Substitutions in a nanobody designed against EthD

The target is EthD, a possible ethyl tert-butyl ether degradation protein from Actinomycetes: MFRISVCYGQPTDPEAFDDYYGQTHVPLTLKIPGLTGFTTGKPRSLKPGQDAPYYMVATLSFDSAEALKAALKSPEMASAGADVANFATGGVTLYSTEEINRG

The starting nanobody, numbered sequentially rather than by an antibody scheme, is: QVQLVESGGGLVQAEGSLRLSCLVSGDIGYFAILGWYRQAPGKQREFVARIVAFDYTDYADSVRGRFTISKDNSKKTLYLQMGSLQPEDTAVYYCRLKNYRVYWGQGTQVTVSS

The two are predicted to dock like this:
């Protein structure tokens, strides 16, 4: 299984971020071919007195490297990626992982 | 708002090499699909190579093993390293970017003499 993680920094207007993401960005993301999982969460720091490192983390899952490559070549992925500038005022960190089941 | 400017074309002898550059300006977003296409006189524009996120690449069969696409995000530049050039590689080469829209550069002429 392959995952893309999209980590959003603190936006200038969190309410506008949430509204736009839910109303506009989520439907665009759901069009990505081969997507088998799509979750979002707002992290909390495990250390008292520390802010979370990100405002929100989105996770996109694909069952194979071939599915991930096909998604990355798709116009739907390109459109979703271009849409990020419309709401992500706090910046974005992206990475991909190959998931290994450890039990 | 996105602009693409190619350079590096020219005249080269068969078996020679050239490196094409495409300077990308504007906000292209994430996961944009970047690539090279070419058009020989009297022929349709055809796919040559593309590069997507995490540096996955795809090549036309006619250029696989001879051409290499790459990018330098710090210089906002897409490259096409062309090796073992043959006369049939003669064409205008176009940089292409896909996000919401498709953007094309103006093209750069590559001429391979026998």
């Amino acid at each position: 299984m392959f995952r893309i993680s999209v980590c959003y920094g603190q936006p200038t207007d969190p309410e506008a971020f949430d509204d736009y993401y839910g109303q506009t960005h989520v439907p665009l993301t759901l069009k990505i071919p081969g997507l088998t999982g799509f979750t979002t969460g707002k992290p909390r720091s495990l250390k008292p007195g520390q802010d979370a490192p990100y405002y929100m983390v989105a996770t996109l899952s694909f069952d194979s490297a071939e599915a991930l490559k096909a998604a990355l070549k798709s116009p739907e992925m390109a459109s979703a990626g271009a849409d990020v500038a419309n709401f992500a005022t706090g910046g974005v960190t992206l990475y991909s992982t190959e998931e290994i089941n450890r039990g | 708002q996105v602009q693409l400017v190619e350079s590096g074309g020219g005249l080269v002898q068969a078996e020679g090499s050239l490196r094409l550059s495409c300077l990308v300006s504007g906000d292209i977003g994430y996961f944009a699909i970047l690539g090279w296409y070419r058009q020989a006189p009297g022929k349709q524009r055809e796919f040559v190579a593309r590069i997507v996120a995490f540096d996955y690449t795809d090549y036309a069969d006619s250029v696989r093993g001879r051409f290499t696409i790459s990018k330098d995000n710090s210089k906002k530049t897409l490259y096409l390293q062309m090796g073992s050039l043959q006369p049939e590689d003669t064409a205008v080469y176009y940089c292409r970017l896909k996000n919401y829209r498709v953007y094309w550069g103006q093209g750069t002429q590559v001429t391979v003499s026998s």

All structures and outcomes here are computed predictions, and no affinity has been measured.

The first variant changes the binder's Ile33 to Val in CDR1, where the isoleucine rests against Lys73 and Ala78 of the target. The predicted interaction loses strength against the starting design, which stays as the template. Valine only grazes target Leu72, the pose shifts, and binder Tyr30 loses its hold on target Gly81 and Val84. Isoleucine's extra carbon probably helps seat the loop against the helices.

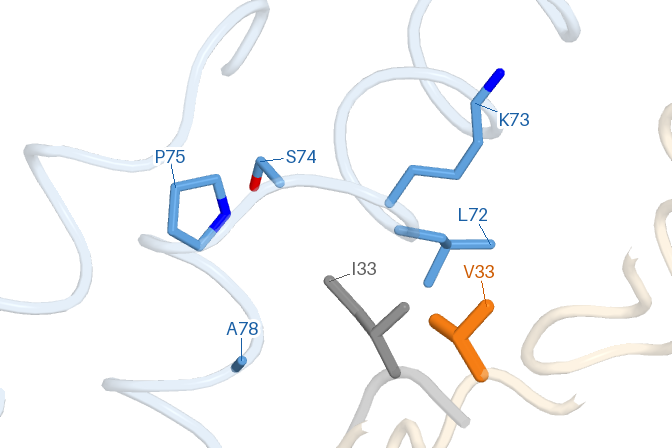
Ile33 to Val near target Leu72, Lys73 and Ala78, with the old side chain gray, the new one orange and the target's residues blue. Throughout, dashed lines are the polar contacts of just the one model drawn; a bond that most other predictions lack is treated as absent in the text.

Next is Gly29 to Ser in CDR1, where glycine just brushes target Gly81 and Ala82. This seems to help predicted binding, and the variant becomes the template. Serine lies against Ala82 and hydrogen bonds to the backbone of both residues. Binder Phe31 now reaches Gly81 too, although binder Tyr30 lets go of Gly81 and Val84. A side chain here likely fills space that glycine leaves empty.

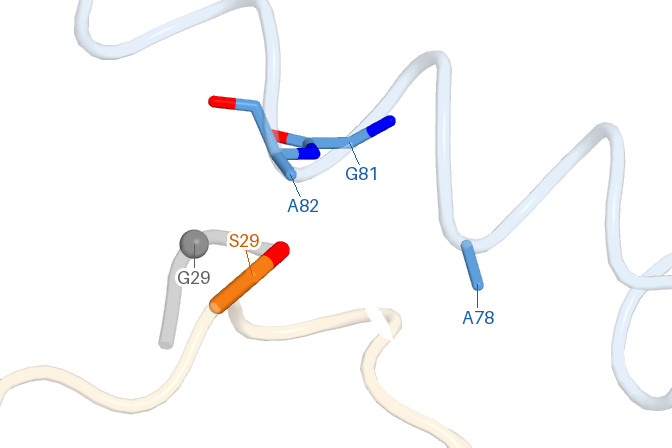
Gly29 to Ser beside target Ala78, Gly81 and Ala82.

In CDR2, Ala53 to Leu replaces a residue in marginal contact with target Leu72. According to the structural model, it greatly decreases binding, so Ala53 stays. The nanobody can no longer be placed reliably, leaving no new contacts to inspect. One possibility is that the loop has no room for leucine at this position.

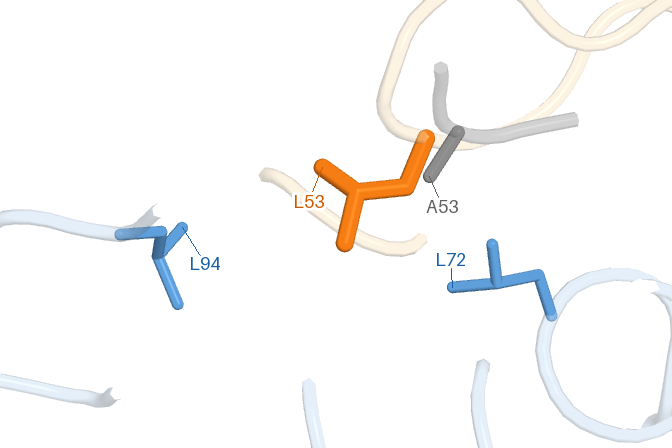
Ala53 to Leu with target Leu72 and Leu94.

Phe31 to Leu alters a CDR1 side chain nestled among target Ile4, Leu72, Met77, Gly81 and Leu94. The modelled interaction is far weaker than the template's, and Phe31 is kept. No dependable binding arrangement emerges. Leucine is also hydrophobic, but it presumably lacks the reach and flat surface needed to fill this pocket between helices and strands.

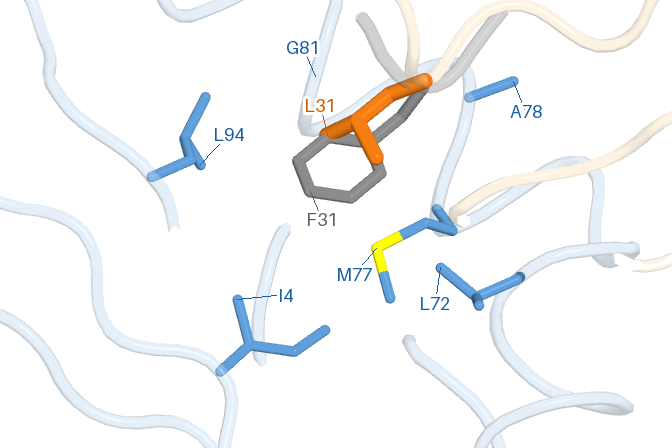
Phe31 to Leu, laid onto the template's pose, among target Ile4, Leu72, Met77, Gly81 and Leu94.

Tyr56 to Ser exchanges a CDR2 ring that lies along target Lys69 and Leu72. The substitution appears to hurt predicted binding badly and is dropped. Serine hardly reaches Lys69, and binder Ser29 loses its hydrogen bond to target Gly81. The ring probably matters because it covers the leucine and the aliphatic stem of the lysine, which a short polar side chain cannot do.

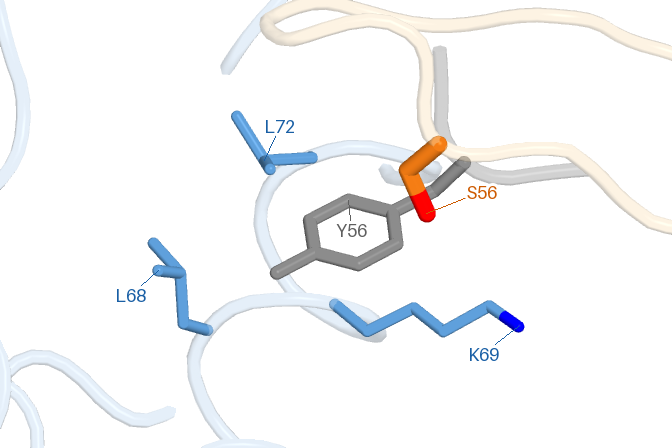
Tyr56 to Ser against target Leu68, Lys69 and Leu72.

Val52 to Ile adds a carbon where CDR2 meets target Leu72 and Lys73. In the model, binding falls sharply, so the template keeps valine. Isoleucine touches the same two residues, while binder Asp58 stops packing against Lys73. Crowding around that lysine is plausible, but so small a change in contacts does not explain the size of the loss.

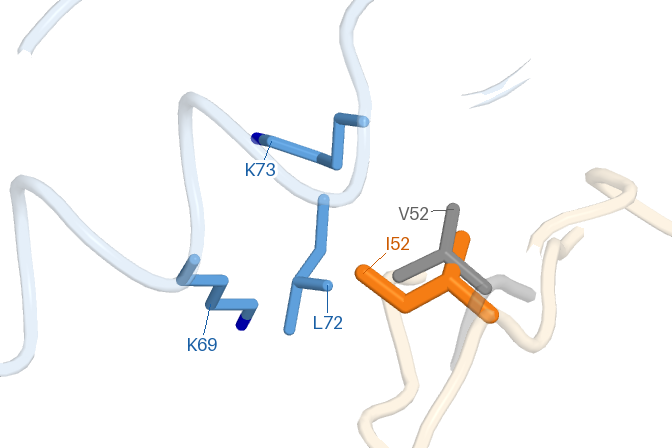
Val52 to Ile beside target Lys69, Leu72 and Lys73.

Tyr56 to Gly removes the CDR2 side chain that covers target Lys69 and Leu72. The computed interaction loses a great deal of strength, and the template stands. The model cannot settle on a placement for this variant. Loss of the ring's packing is again the likely cause, and glycine may also loosen the backbone.

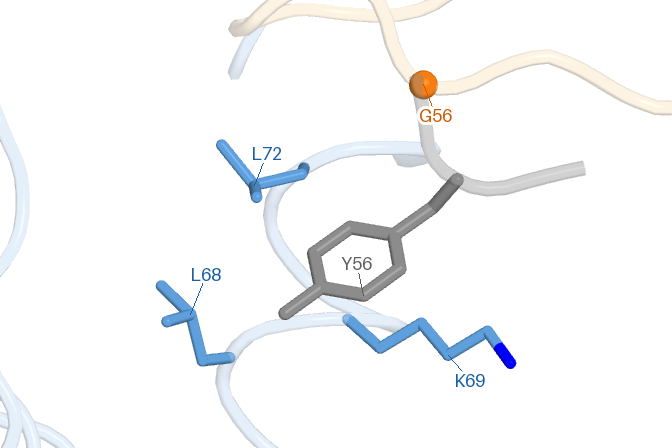
Tyr56 to Gly with target Leu68, Lys69 and Leu72.

In CDR3, Tyr100 to Val replaces a residue that leans on target Ala82 and Asp83 and hydrogen bonds to Asn86 and to both the side chain and backbone of Asp83. This seems to hurt predicted binding, so tyrosine remains. Valine merely skims target Ser79 and Ala82, and the bond from binder Ser29 to target Gly81 disappears. A short apolar side chain looks poorly suited to this polar stretch of helix.

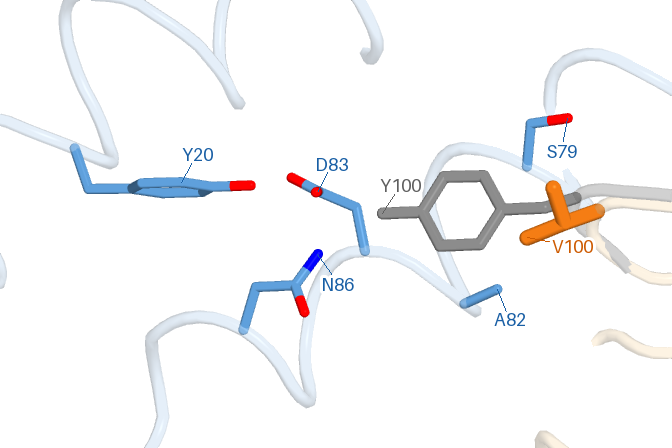
Tyr100 to Val near target Ser79, Ala82, Asp83 and Asn86.

Lys98 to Arg keeps the positive charge on a CDR3 residue that sits against target Pro75. The structural model has it increasing binding, and Arg98 joins Ser29 in the template. Arginine also sits on Pro75, and binder Tyr100 gains contact with target Ser79. The broad guanidinium group may cover the proline better or settle the loop, though no new salt bridge appears.

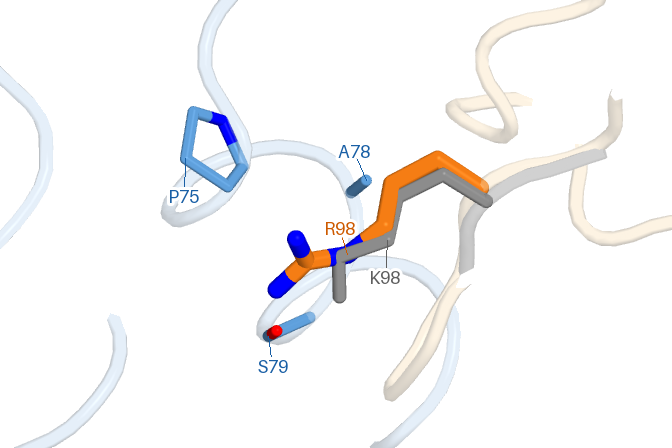
Lys98 to Arg beside target Pro75, Ala78 and Ser79.

Back in CDR1, Tyr30 to Glu puts an acid in place of a ring that now packs only against target Leu94. The predicted interaction keeps about the template's strength, and the substitution is not adopted. Glutamate still touches Leu94, while binder Ser29 loses its packing and hydrogen bond with target Ala82. This suggests that the ring contributes little that glutamate cannot supply.

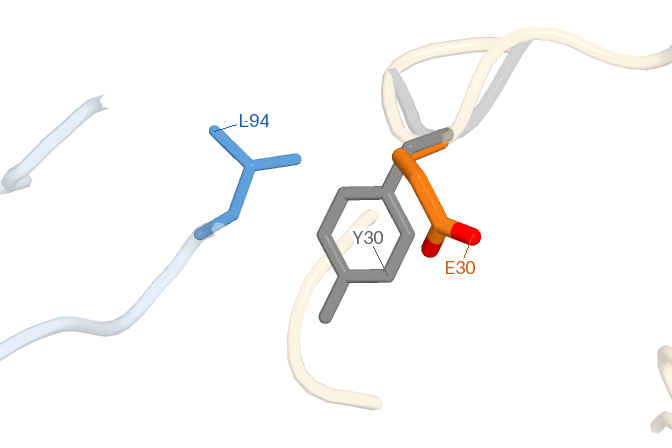
Tyr30 to Glu next to target Leu94.

Tyr30 to Phe takes just the hydroxyl off the same binder residue, which lies on target Leu94. It seems not to matter for predicted binding, and the template is unchanged. Phenylalanine makes the same contact and nothing else is gained or lost, so the hydroxyl appears dispensable.

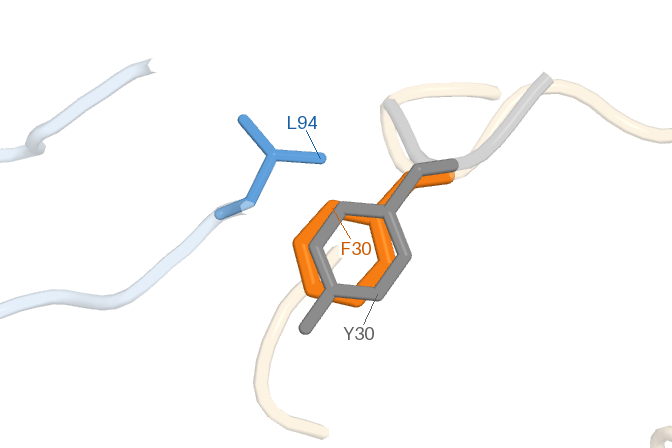
Tyr30 to Phe next to target Leu94.

Tyr30 to Ile swaps that ring on target Leu94 for a branched aliphatic side chain. According to the model, binding increases, and Ile30 is carried forward. Isoleucine keeps Leu94 and adds target Gly81, Val84 and Val92, while binder Phe54 also reaches Leu94. Binder Ser29 gives up its hydrogen bonds to the target backbone. The compact side chain probably fits this hydrophobic patch well enough to outweigh their loss.

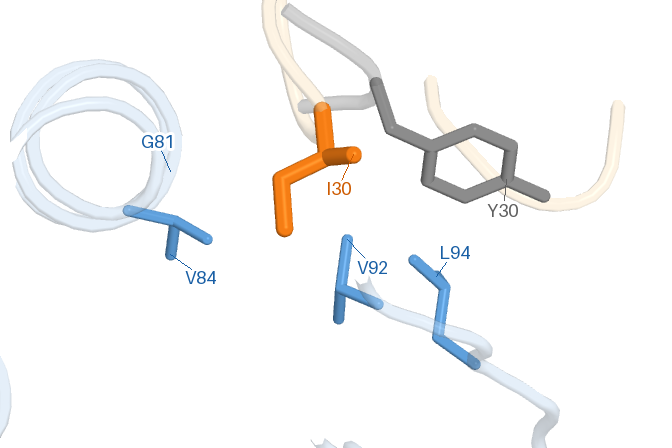
Tyr30 to Ile among target Gly81, Val84, Val92 and Leu94.

Ser29 to Lys lengthens the neighbouring CDR1 residue, which in this template simply rests on target Ala82. The modelled interaction is about as strong as before, so serine stays. Lysine rests on Ala82 as well. With serine's hydrogen bonds already gone, the position may need only the first atoms of a side chain.

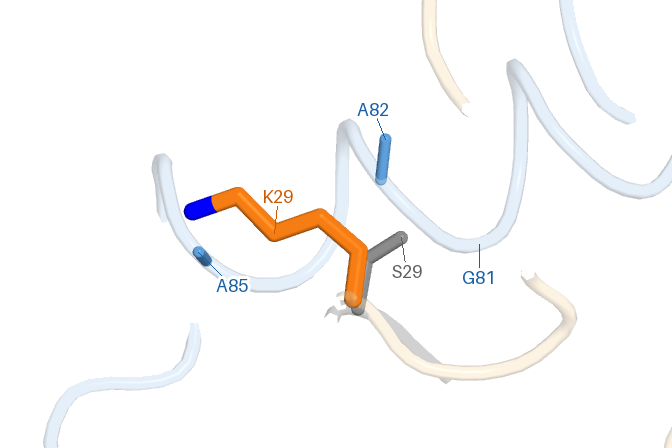
Ser29 to Lys beside target Gly81, Ala82 and Ala85.

Asn99 to Tyr places a ring in CDR3 where asparagine makes only glancing contact with target Pro75, Ala78, Ser79 and Ala82. Predicted binding appears to suffer heavily, and Asn99 is retained. Tyrosine presses on Ala82, and binder Arg98 and Tyr100 gain hydrogen bonds to target Ser79 and the Ala82 backbone, respectively. However, binder Ser29 moves from target Ala82 to Gly81, and binder Ile30 loses target Gly81 and Val84. The ring likely displaces CDR1, at a cost the new bonds do not repay.

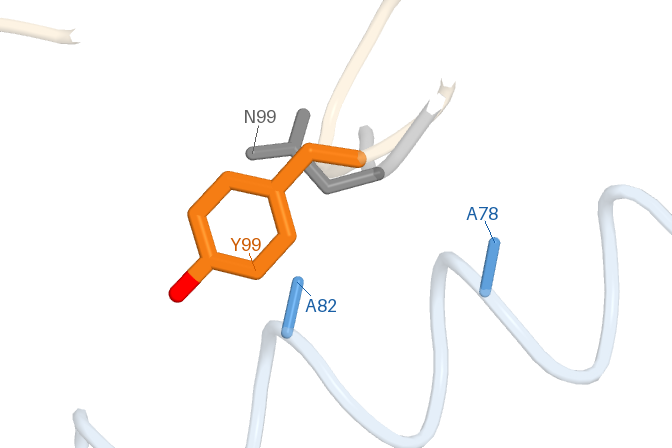
Asn99 to Tyr with target Ala78 and Ala82.

Tyr56 to Leu puts an aliphatic side chain where the CDR2 ring meets target Lys69 and Leu72. The model indicates decreased binding, and tyrosine stays. Leucine holds on to Lys69 but not Leu72. The loss is milder than those that serine and glycine cause in an earlier template, consistent with hydrophobic bulk replacing part of the ring's packing.

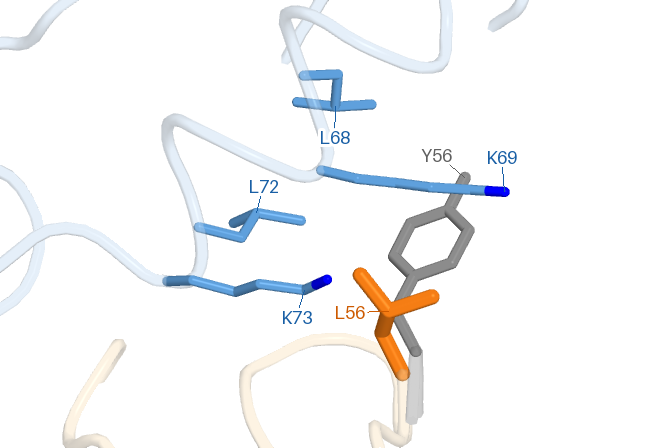
Tyr56 to Leu against target Leu68, Lys69, Leu72 and Lys73.

Arg98 to Lys restores the original CDR3 residue at the contact with target Pro75. The predicted interaction loses strength against the template, so arginine is kept. Lysine still touches Pro75, and the contacts do not explain the difference. The preference for arginine does, however, hold with either tyrosine or isoleucine at binder position 30.

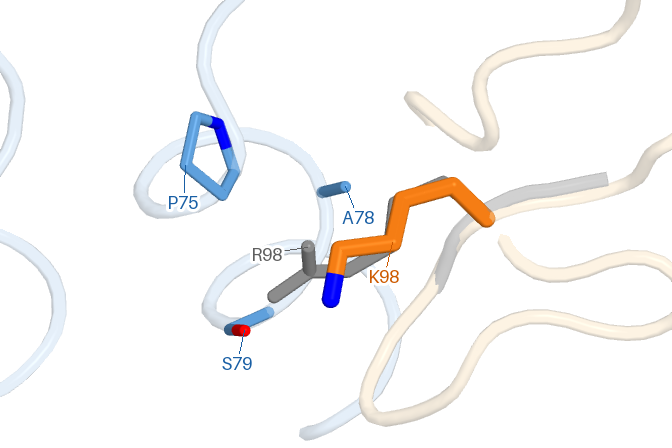
Arg98 to Lys beside target Pro75, Ala78 and Ser79.

Phe54 to Gly removes a CDR2 ring that spans target Ile4, Leu72, Leu94, Tyr95 and Ser96. This seems to hurt computed binding, and Phe54 remains. Glycine makes no consistent contact with the target, presumably leaving a largely hydrophobic surface on the strands uncovered.

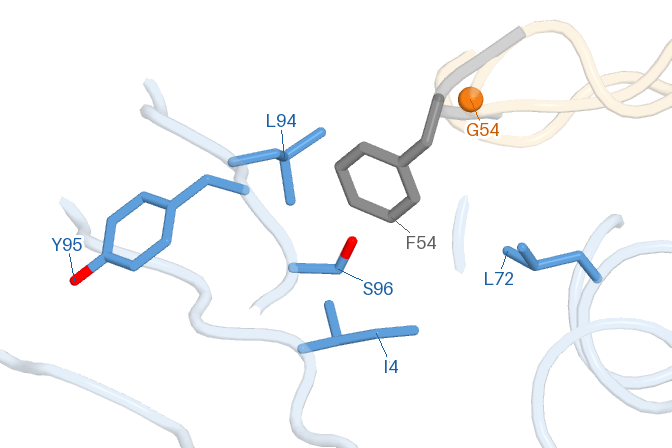
Phe54 to Gly with target Ile4, Leu72, Leu94, Tyr95 and Ser96.

Asn99 to Thr substitutes another small polar residue where CDR3 passes lightly over target Pro75, Ala78, Ser79 and Ala82. According to the structural model, binding is essentially unaffected, and the template keeps asparagine. Threonine likewise only brushes Ala78, Ser79 and Ala82. Unlike tyrosine, it is probably small enough to leave CDR1 undisturbed.

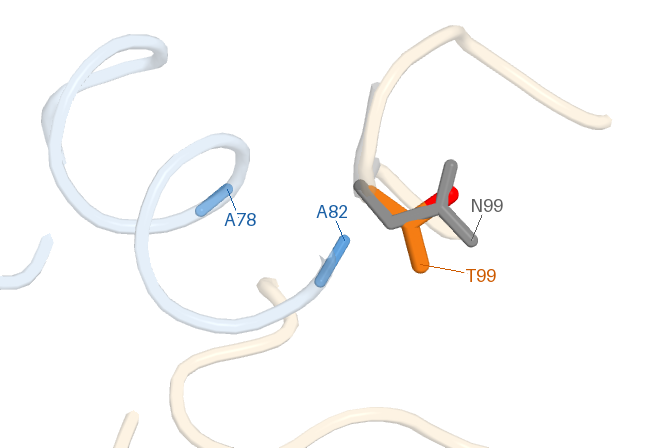
Asn99 to Thr with target Ala78 and Ala82.

The best design combines Gly29 to Ser, Tyr30 to Ile and Lys98 to Arg. Its interface is modelled with confidence, and it is predicted to bind far better than the starting nanobody. Its sequence is: QVQLVESGGGLVQAEGSLRLSCLVSGDISIFAILGWYRQAPGKQREFVARIVAFDYTDYADSVRGRFTISKDNSKKTLYLQMGSLQPEDTAVYYCRLRNYRVYWGQGTQVTVSS

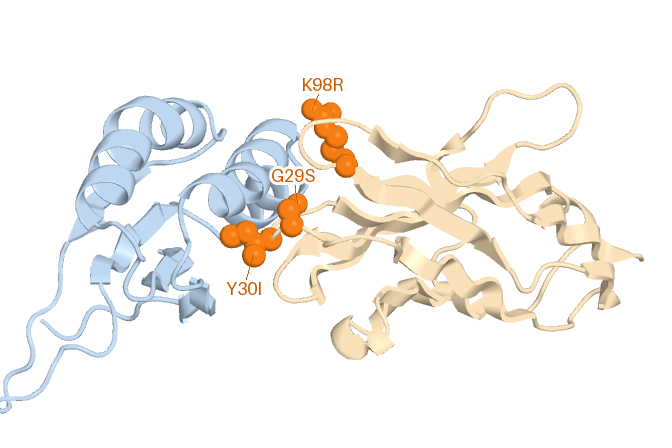
The whole final complex, with the target pale blue, the binder pale orange and the side chains that differ from the start as orange spheres.

Against EthD, the predictions favor a binder that closely fits the hydrophobic surface between helices and strands, around target Ile4, Leu72, Met77 and Leu94. They favor aromatic rings at binder positions 31, 54 and 56, and leucine does not stand in for the ring at 31 or 56. The aliphatic positions are particular about size, with isoleucine preferred at 30 and 33 and valine at 52. Around this core, binder Tyr100 supplies hydrogen bonds to target Asp83 and Asn86, arginine is preferred to lysine at 98 over target Pro75, and either serine or lysine serves at 29 against target Ala82. Binder Arg50 and Asp58 both meet target Lys73, the aspartate through a salt bridge, but neither is tested by substitution.

The predictions disfavor trimming the side chains at binder positions 31, 33, 54, 56 and 100, and adding bulk at 52, 53 or 99. They also suggest that extra hydrogen bonds are a poor trade when they cost CDR1 its hydrophobic packing.